# Shaping a nanobody against a helical site on an IS110 transposase

The site on this IS110 family transposase from Rhodobacterales poses a mixed chemical problem. Its helices and an adjoining loop set hydrophobic side chains beside lysine, histidine and glutamine, so a binder must cover nonpolar surface without leaving polar groups unpartnered.

Target sequence: MKDTIGIDISKDKLDAYWLAKEEHKQFSNDKKGVKALALWAATTGVSRVIFESTGIYHRCVETGLAQHAIGFSRVNPRQARRFGEGAGQLAKTDRVDAVMLAKWGRYYS

Starting nanobody: QVQLQESGGGLVQAGGSLRLSCAASGSTSNINVMGWYRQAPGKQREFVAISDTDLSLLAGSVKGRFTISRDNAKNTVYLQMNSLEPEDTAVYYCNVRLNGQQYWGQGTQVTVSA

Structure prediction before any mutation:
């Protein structure tokens, strides 16, 4: 099975989940935090980093991942929600999180 | 295109030291990340040490014994390996990340005898 990192991107925070190790890490959503996330991702050997398109807040993450040659996939928010609901991991009121995104990446990326 | 030239491997007794070097040549503008990975027989390649322009990370198994450094003017990364143990025996690979792509060296053998 492929190993992945899911990232729940917000205005100020990046919440990352490394699927194989079941490890959570948090980084700031700015230039410094994105560099730290990308360097950490390089140490893990994961095949992909997965995140939703979240308006404008994912731009810094994309740039930093690309600069560090980390493979990534953007997921449509509706597609990510449907995956979580179909897998029985997301109630109608729950939000898609980093864990769900990492699991999505195992199957679809 | 980027070419990587590794050197410094060899046979050493436990407790000894080696210094690995990796020089990048070719289209080397904007090298962002340089680092070292290793692969022991029958095991998967594992992270050893990595450095971008600001930060360095070392694997927990080598902290206190190994040091990574860079000479950006020469596009060269070094791995100073002290207090070597038989478990450090592996092929060590240089990795460079530049312009959204990864490049790997051919590997250099490090063998630590008891």
């Amino acid at each position: 099975m492929k190993d992945t990192i899911g990232i729940d991107i917000s205005k100020d925070k990046l919440d990352a989940y490394w699927l194989a190790k079941e490890e959570h890490k948090q980084f700031s959503n700015d230039k410094k935090g994105v560099k730290a996330l990308a360097l950490w991702a390089a140490t893990t050997g994961v095949s992909r980093v997965i995140f939703e398109s979240t308006g404008i807040y994912h731009r810094c993450v994309e740039t930093g991942l690309a600069q560090h040659a980390i493979g990534f996939s953007r997921v449509n928010p509706r597609q990510a929600r449907r995956f979580g609901e179909g897998a029985g991991q997301l109630a109608k009121t729950d939000r898609v999180d980093a864990v769900m995104l990492a699991k999505w990446g195992r199957y679809y990326s | 295109q980027v070419q990587l030239q590794e050197s410094g491997g060899g046979l050493v007794q436990a407790g000894g030291s080696l210094r690995l070097s990796c020089a990048a040549s070719g289209s080397t503008s904007n090298i962002n990340v340089m680092g070292w990975y290793r692969q022991a027989p029958g095991k998967q390649r594992e992270f050893v040490a990595i450095s971008d322009t600001d930060l360095s990370l070392l694997a927990g198994s080598v902290k206190g014994r190994f040091t990574i450094s860079r000479d950006n003017a020469k596009n060269t990364v070094y791995l100073q390996m002290n207090s070597l143990e038989p478990e450090d025996t592996a092929v060590y690979y240089c990795n460079v990340r530049l312009n959204g792509q990864q490049y790997w060296g051919q590997g250099t053998q490090v063998t630590v005898s008891a």

Numbering runs sequentially along each chain, not by an antibody scheme. All structures and binding outcomes here are computed, not measured. Each trial edits the nanobody and is compared with the working design, the best so far.

## Leu55 to Ile, Arg97 to His

Leu55 in CDR2 packs on the target's Ala36 and Leu39. Arg97 in CDR3 lies against target Ala42, His68 and Ala69, hydrogen bonding to the backbone of the last two. The calculation disfavors the pair. Ile55 trades Ala36 for Lys35, while His97 loses the backbone bonds, probably for lack of reach. Either edit could be responsible.

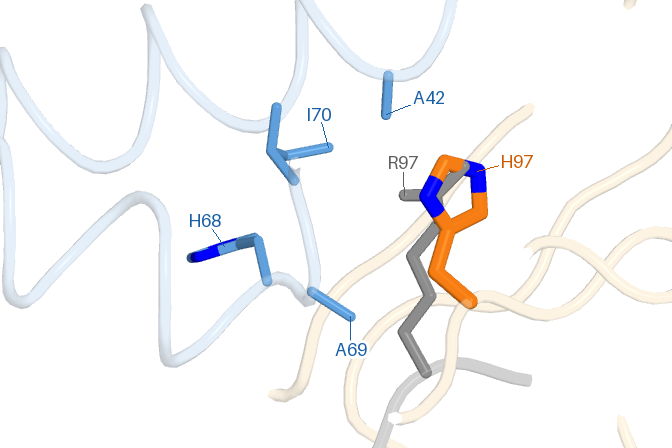
Arg97 to His near target Ala42, His68 and Ala69, with the old side chain gray, the new one orange and target residues blue. In every panel, a dashed line is a polar contact in that particular model; the description keeps to bonds found in a majority of the models.

## Leu55 to Phe

The leucine resting on target Ala36 and Leu39 becomes aromatic. Predicted binding is much weaker. No reliable pose emerges, suggesting that a rigid ring fits poorly against this helix.

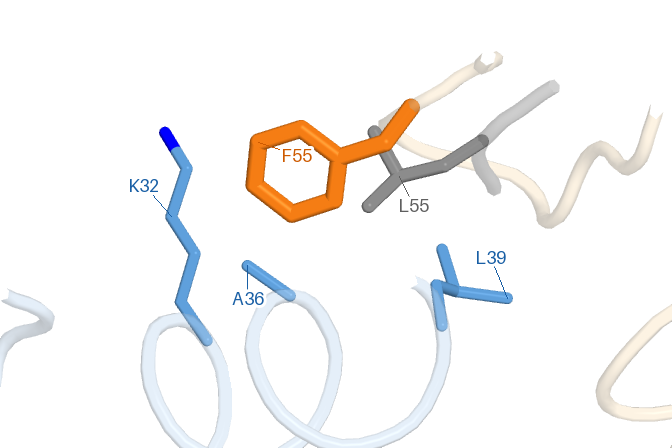
Leu55 to Phe beside target Lys32, Ala36 and Leu39.

## Asp54 to Gly, Leu55 to Lys

Asp54 forms a salt bridge with target Lys35, next to Leu55's contact with Ala36 and Leu39. The predicted effect is strongly negative, and the binder cannot be placed with confidence. Removing an acid and adding a positive charge near target lysines may both contribute.

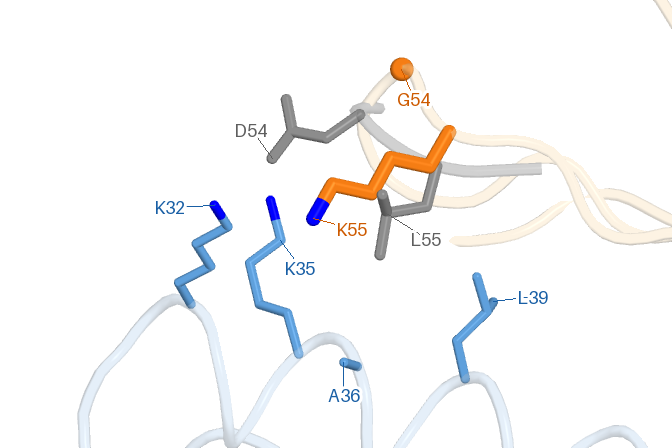
Asp54 to Gly and Leu55 to Lys near target Lys32, Lys35, Ala36 and Leu39.

## Asp54 to Tyr, Leu57 to Ile

Asp54 pairs with target Lys35, and Leu57 in CDR2 covers Leu39 and Thr43. Together the edits are expected to hurt. Tyr54 only grazes Lys35, and Ile57 keeps Thr43 alone. The binder's Asp52 takes over the salt bridge but gives up its hydrogen bond to target His68, so the rearrangement seems an incomplete repair.

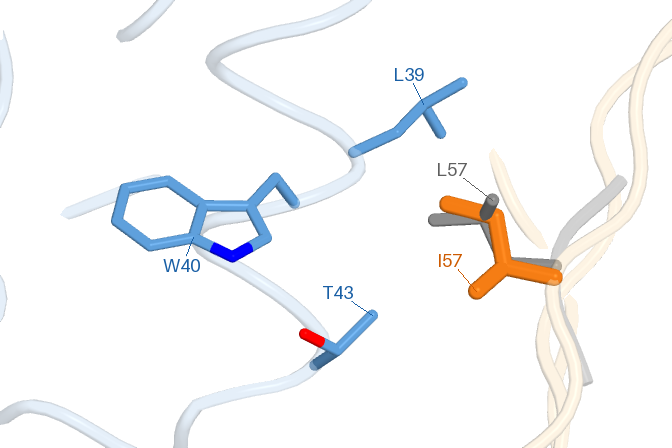
Leu57 to Ile beside target Leu39, Trp40 and Thr43.

## Leu57 to Asn, Gln101 to Arg

Leu57 sits on target Leu39 and Thr43, whereas Gln101 in CDR3 just brushes Ala69. The combination is computed to be unfavorable. Arg101 remains marginal, Asn57 hardly reaches Thr43, and the binder's Asp52 again leaves His68 for Lys35. Lost hydrophobic cover is a plausible cause.

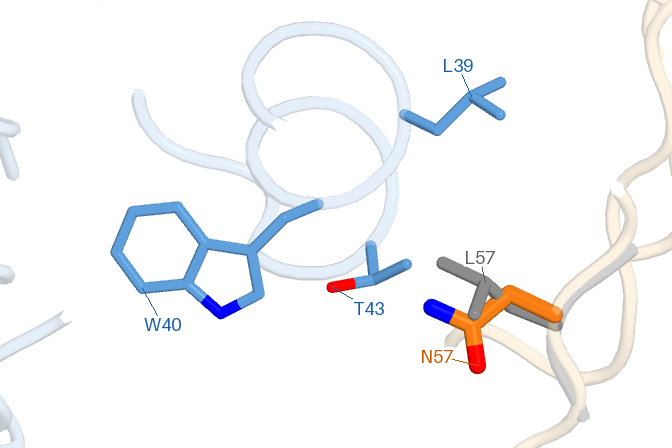
Leu57 to Asn beside target Leu39, Trp40 and Thr43.

## Leu55 to Trp

Tryptophan replaces the leucine lying on target Ala36 and Leu39. The calculation strongly disfavors it and finds no convincing pose. As with phenylalanine, the ring is probably too bulky.

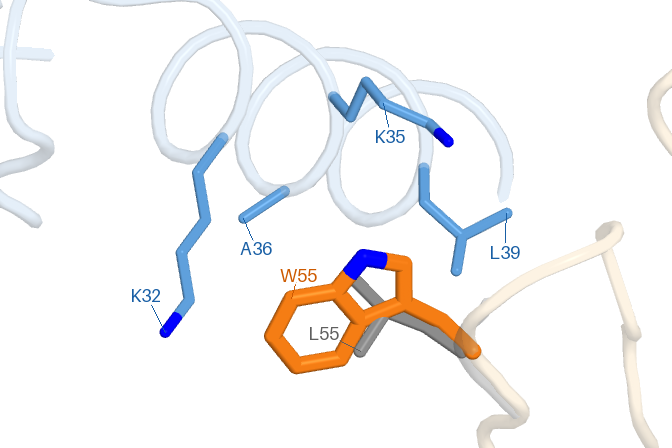
Leu55 to Trp near target Lys32, Lys35, Ala36 and Leu39.

## Asn32 to Val

Asn32 in CDR1 hydrogen bonds to the backbone of target Gln67. With valine, predicted binding is stronger. Val32 packs against both Gln67 and His68, and this burial likely outweighs a hydrogen bond that water could also supply. The edit enters the working design.

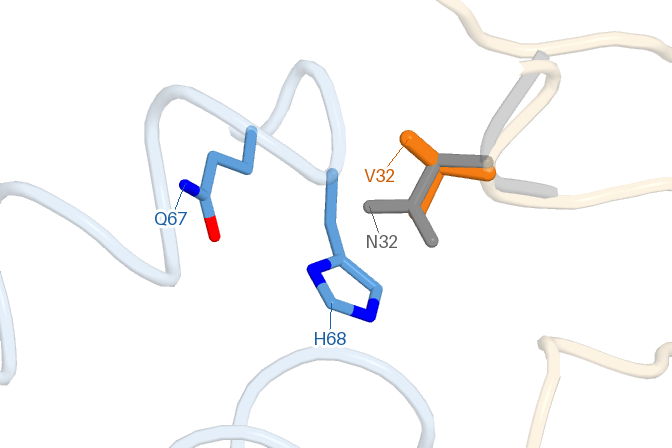
Asn32 to Val beside target Gln67 and His68.

## Asp52 to Asn, Gln101 to Arg

Asp52 in CDR2 touches target Leu39 and hydrogen bonds to His68, while Gln101 skims Ala69. The pair is expected to hurt badly. No dependable pose remains to explain why, though both edits make the binder more positive near a site bearing lysines.

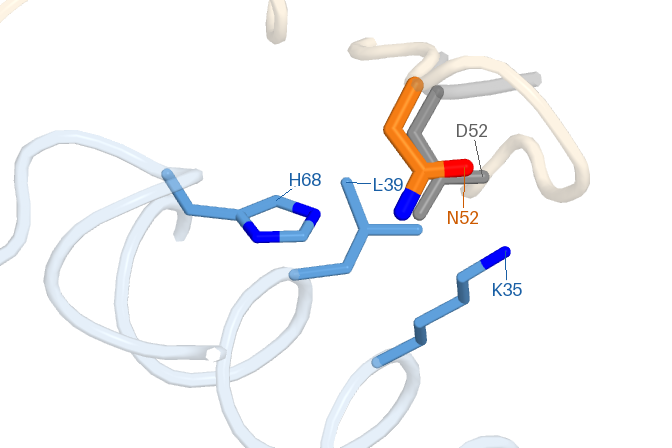
Asp52 to Asn among target Lys35, Leu39 and His68.

## Ser29 to Phe, Asp52 to Asn

Ser29 in CDR1 has no lasting target contact, and Asp52 meets target Leu39 and His68. The predicted effect is positive, and both edits are kept. Asn52 retains those contacts and adds a hydrogen bond to the Lys35 backbone, something its amide can donate and a carboxylate cannot. The binder's Thr53 loses its bond to Lys35, Asp54 packs on that lysine, and Phe29 makes no steady contact.

Since Asn52 also appears in the previous trial, it cannot simply take the credit. The contacts do not explain the opposite outcomes.

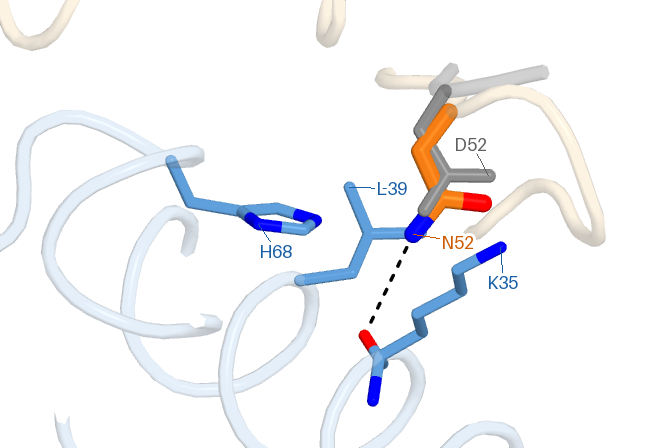
Asp52 to Asn with target Lys35, Leu39 and His68.

## Leu57 to Thr

In the working design, Leu57 spans target Leu39, Trp40 and Thr43. Threonine is computed to be highly unfavorable, leaving the pose uncertain. It is probably too short and polar to cover this patch.

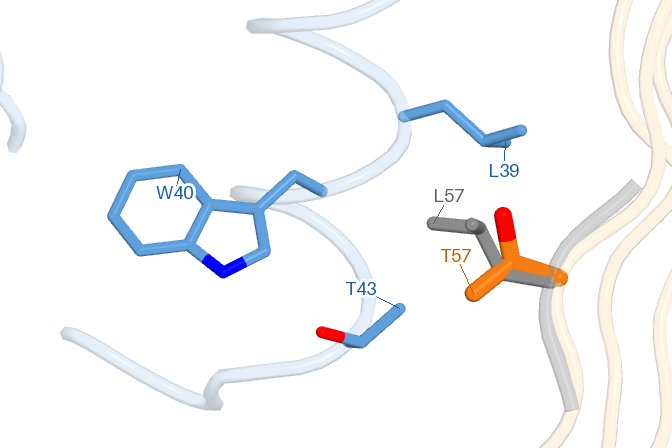
Leu57 to Thr beside target Leu39, Trp40 and Thr43.

## Leu57 to Ser, Arg97 to Lys

Leu57 covers target Leu39, Trp40 and Thr43. Arg97 packs on Ala42, His68 and Ala69 and bonds to the His68 backbone. Predicted binding is far weaker. Ser57 scarcely meets Leu39, and Lys97 keeps its charge but loses Ala42 and the hydrogen bond. The binder's Tyr37 also loses its bond to the Ala42 backbone, suggesting a general loosening.

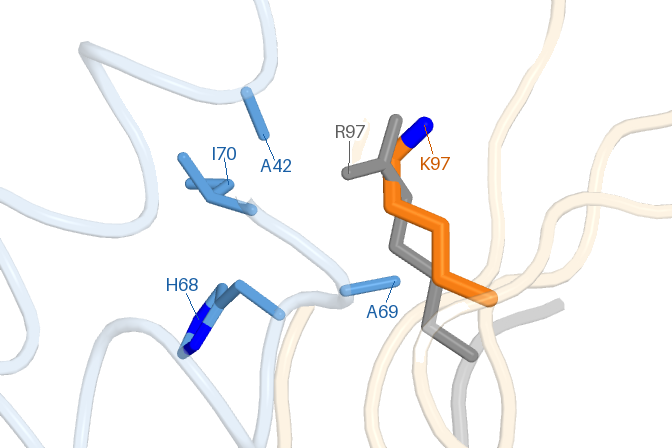
Arg97 to Lys near target Ala42, His68, Ala69 and Ile70.

## Leu55 to Val, Ser56 to Arg

Leu55 now rests on target Ala36, and neighboring Ser56 lightly touches Leu39. The calculation heavily disfavors these edits. The binder shifts, with Val55 on Leu39 and Arg56 finding no stable partner, while its Val33 and Ile50 come off Leu39. The shorter side chain, the added charge or both may unseat CDR2.

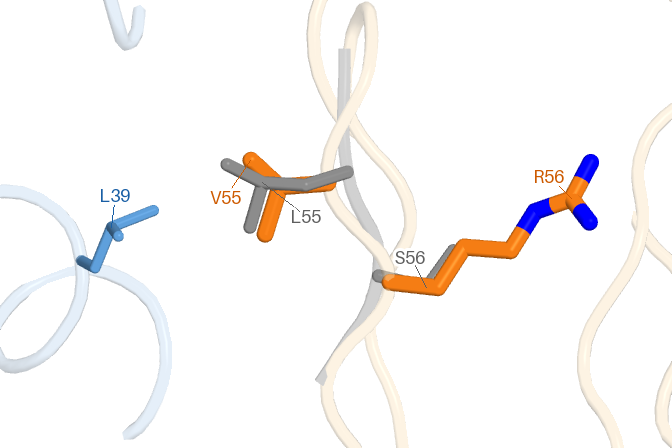
Leu55 to Val and Ser56 to Arg near target Leu39.

## Arg97 to Tyr, Gln102 to Lys

Arg97 bridges target Ala42, His68 and Ala69, and Gln102 in CDR3 barely reaches Ala69. The predicted effect is sharply negative. Tyr97 bonds to the Ala42 backbone and packs on Ala42 and Ile70 but leaves His68, while Lys102 only skirts Ala42 and Gly45. Packing is also lost at binder positions 32, 33 and 57, which the new contacts apparently cannot offset.

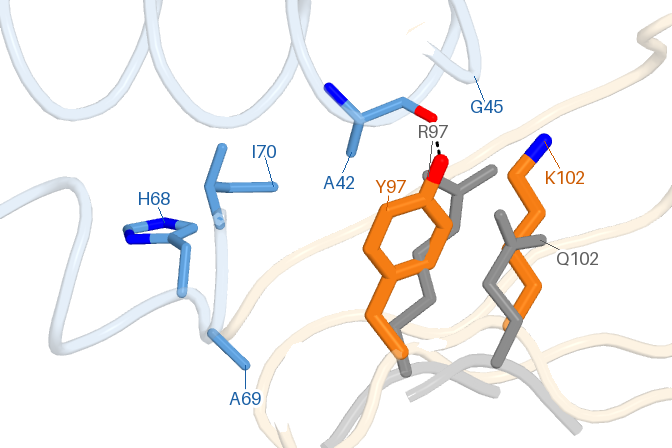
Arg97 to Tyr and Gln102 to Lys near target Ala42, Gly45, His68, Ala69 and Ile70.

## Gln101 to Arg

The glutamine grazing target Ala69 is now changed alone. Predicted binding is essentially unchanged, and the edit is not kept. Arg101 is equally peripheral. This points toward Asn57 in the earlier Leu57 pairing, but leaves the result with Asn52 unexplained.

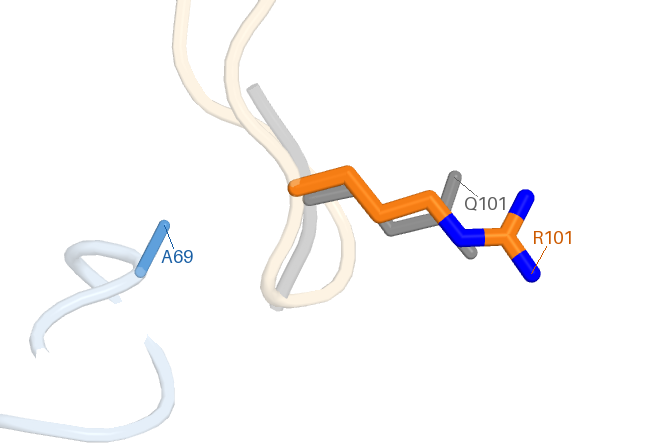
Gln101 to Arg beside target Ala69.

## Val32 to Tyr, Leu57 to Ala

Val32 packs on target Gln67 and His68, and Leu57 on Leu39, Trp40 and Thr43. The pair is expected to hurt greatly, and no trustworthy pose is found. Shortening Leu57 could be enough, as threonine suggests, so tyrosine's own effect is unknown.

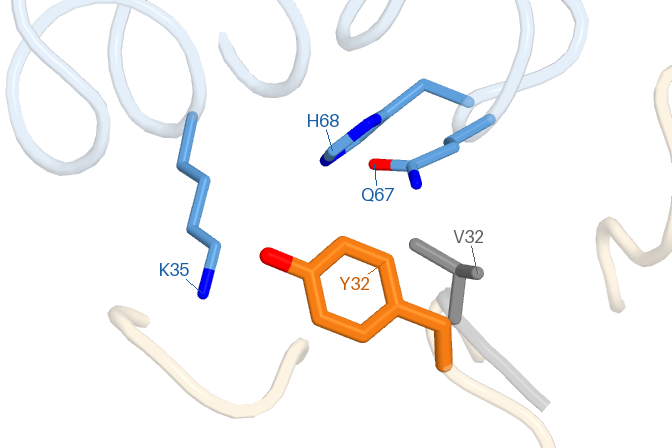
Val32 to Tyr near target Lys35, Gln67 and His68.

## Val33 to Ala, Leu58 to Tyr

Val33 in CDR1 touches target Leu39 and His68, whereas Leu58 in CDR2 has no consistent contact. The calculation favors the pair, and both join the working design. Ala33 touches the same residues only faintly, and Tyr58 has no steady partner, so the contacts do not account for the gain.

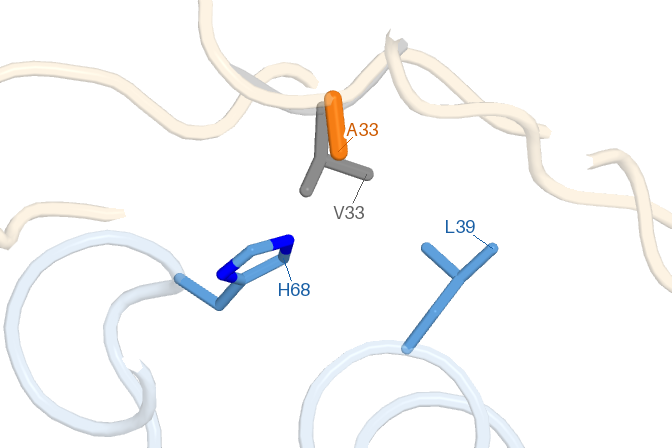
Val33 to Ala beside target Leu39 and His68.

## Ile50 to Tyr

Ile50 in CDR2 packs on target Leu39. Tyrosine is computed to be very unfavorable. It reaches both Leu39 and Ala42, but the binder moves: Val32 leaves target Gln67 and His68, and Asn52 loses its bond to the Lys35 backbone. The ring seems to displace the surrounding contacts.

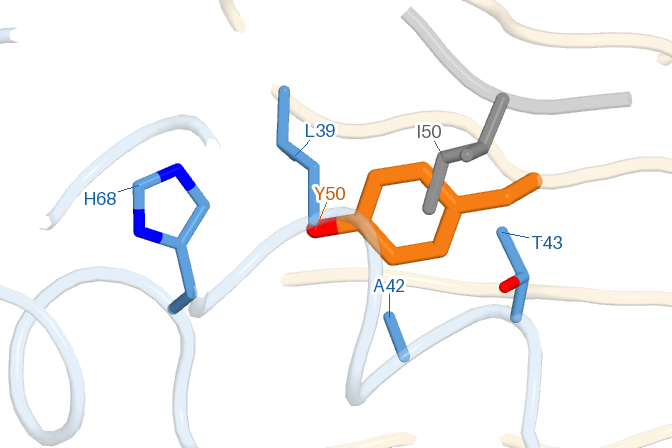
Ile50 to Tyr among target Leu39, Ala42, Thr43 and His68.

## What this target wants

The best design carries Ser29 to Phe, Asn32 to Val, Val33 to Ala, Asp52 to Asn and Leu58 to Tyr. Its modelled interface is confident, and its predicted binding is far stronger than at the start.

Final nanobody: QVQLQESGGGLVQAGGSLRLSCAASGSTFNIVAMGWYRQAPGKQREFVAISNTDLSLYAGSVKGRFTISRDNAKNTVYLQMNSLEPEDTAVYYCNVRLNGQQYWGQGTQVTVSA

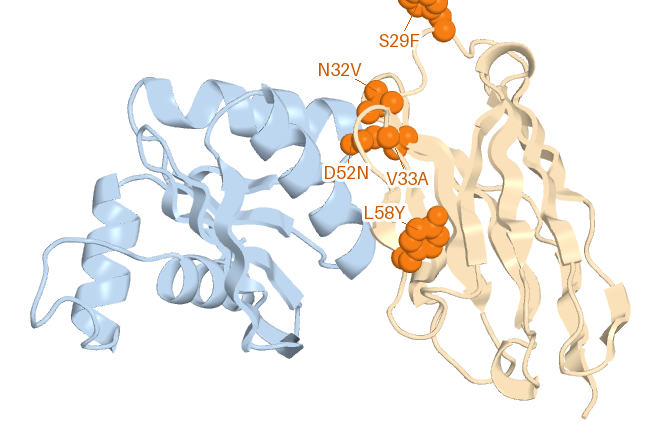
The final complex, with the target pale blue, the binder pale orange and side chains differing from the start as orange spheres.

The predictions favor aliphatic cover of the target helix around Leu39, supplied by the binder's Ile50, Leu55 and Leu57. They also favor valine at binder position 32 against target Gln67 and His68, the only gain traced to a single edit.

Polar contacts complete the favored design. The binder's Asn52 links the Lys35 backbone and His68, Thr53 and Asp54 engage Lys35, and Arg97 reaches the His68 backbone. Support for these side chains comes from modelled contacts and paired edits, as Thr53 is never varied and the others never alone. Framework Tyr37 and Phe47, also untested, meet target Ala42 and Thr43. Binder position 101 tolerates arginine in this setting, and the individual roles of 29, 33 and 58 remain open.

The predictions argue against aromatic rings at binder positions 50 and 55, short or polar residues at 57 and, more tentatively, replacing Asp54 or Arg97.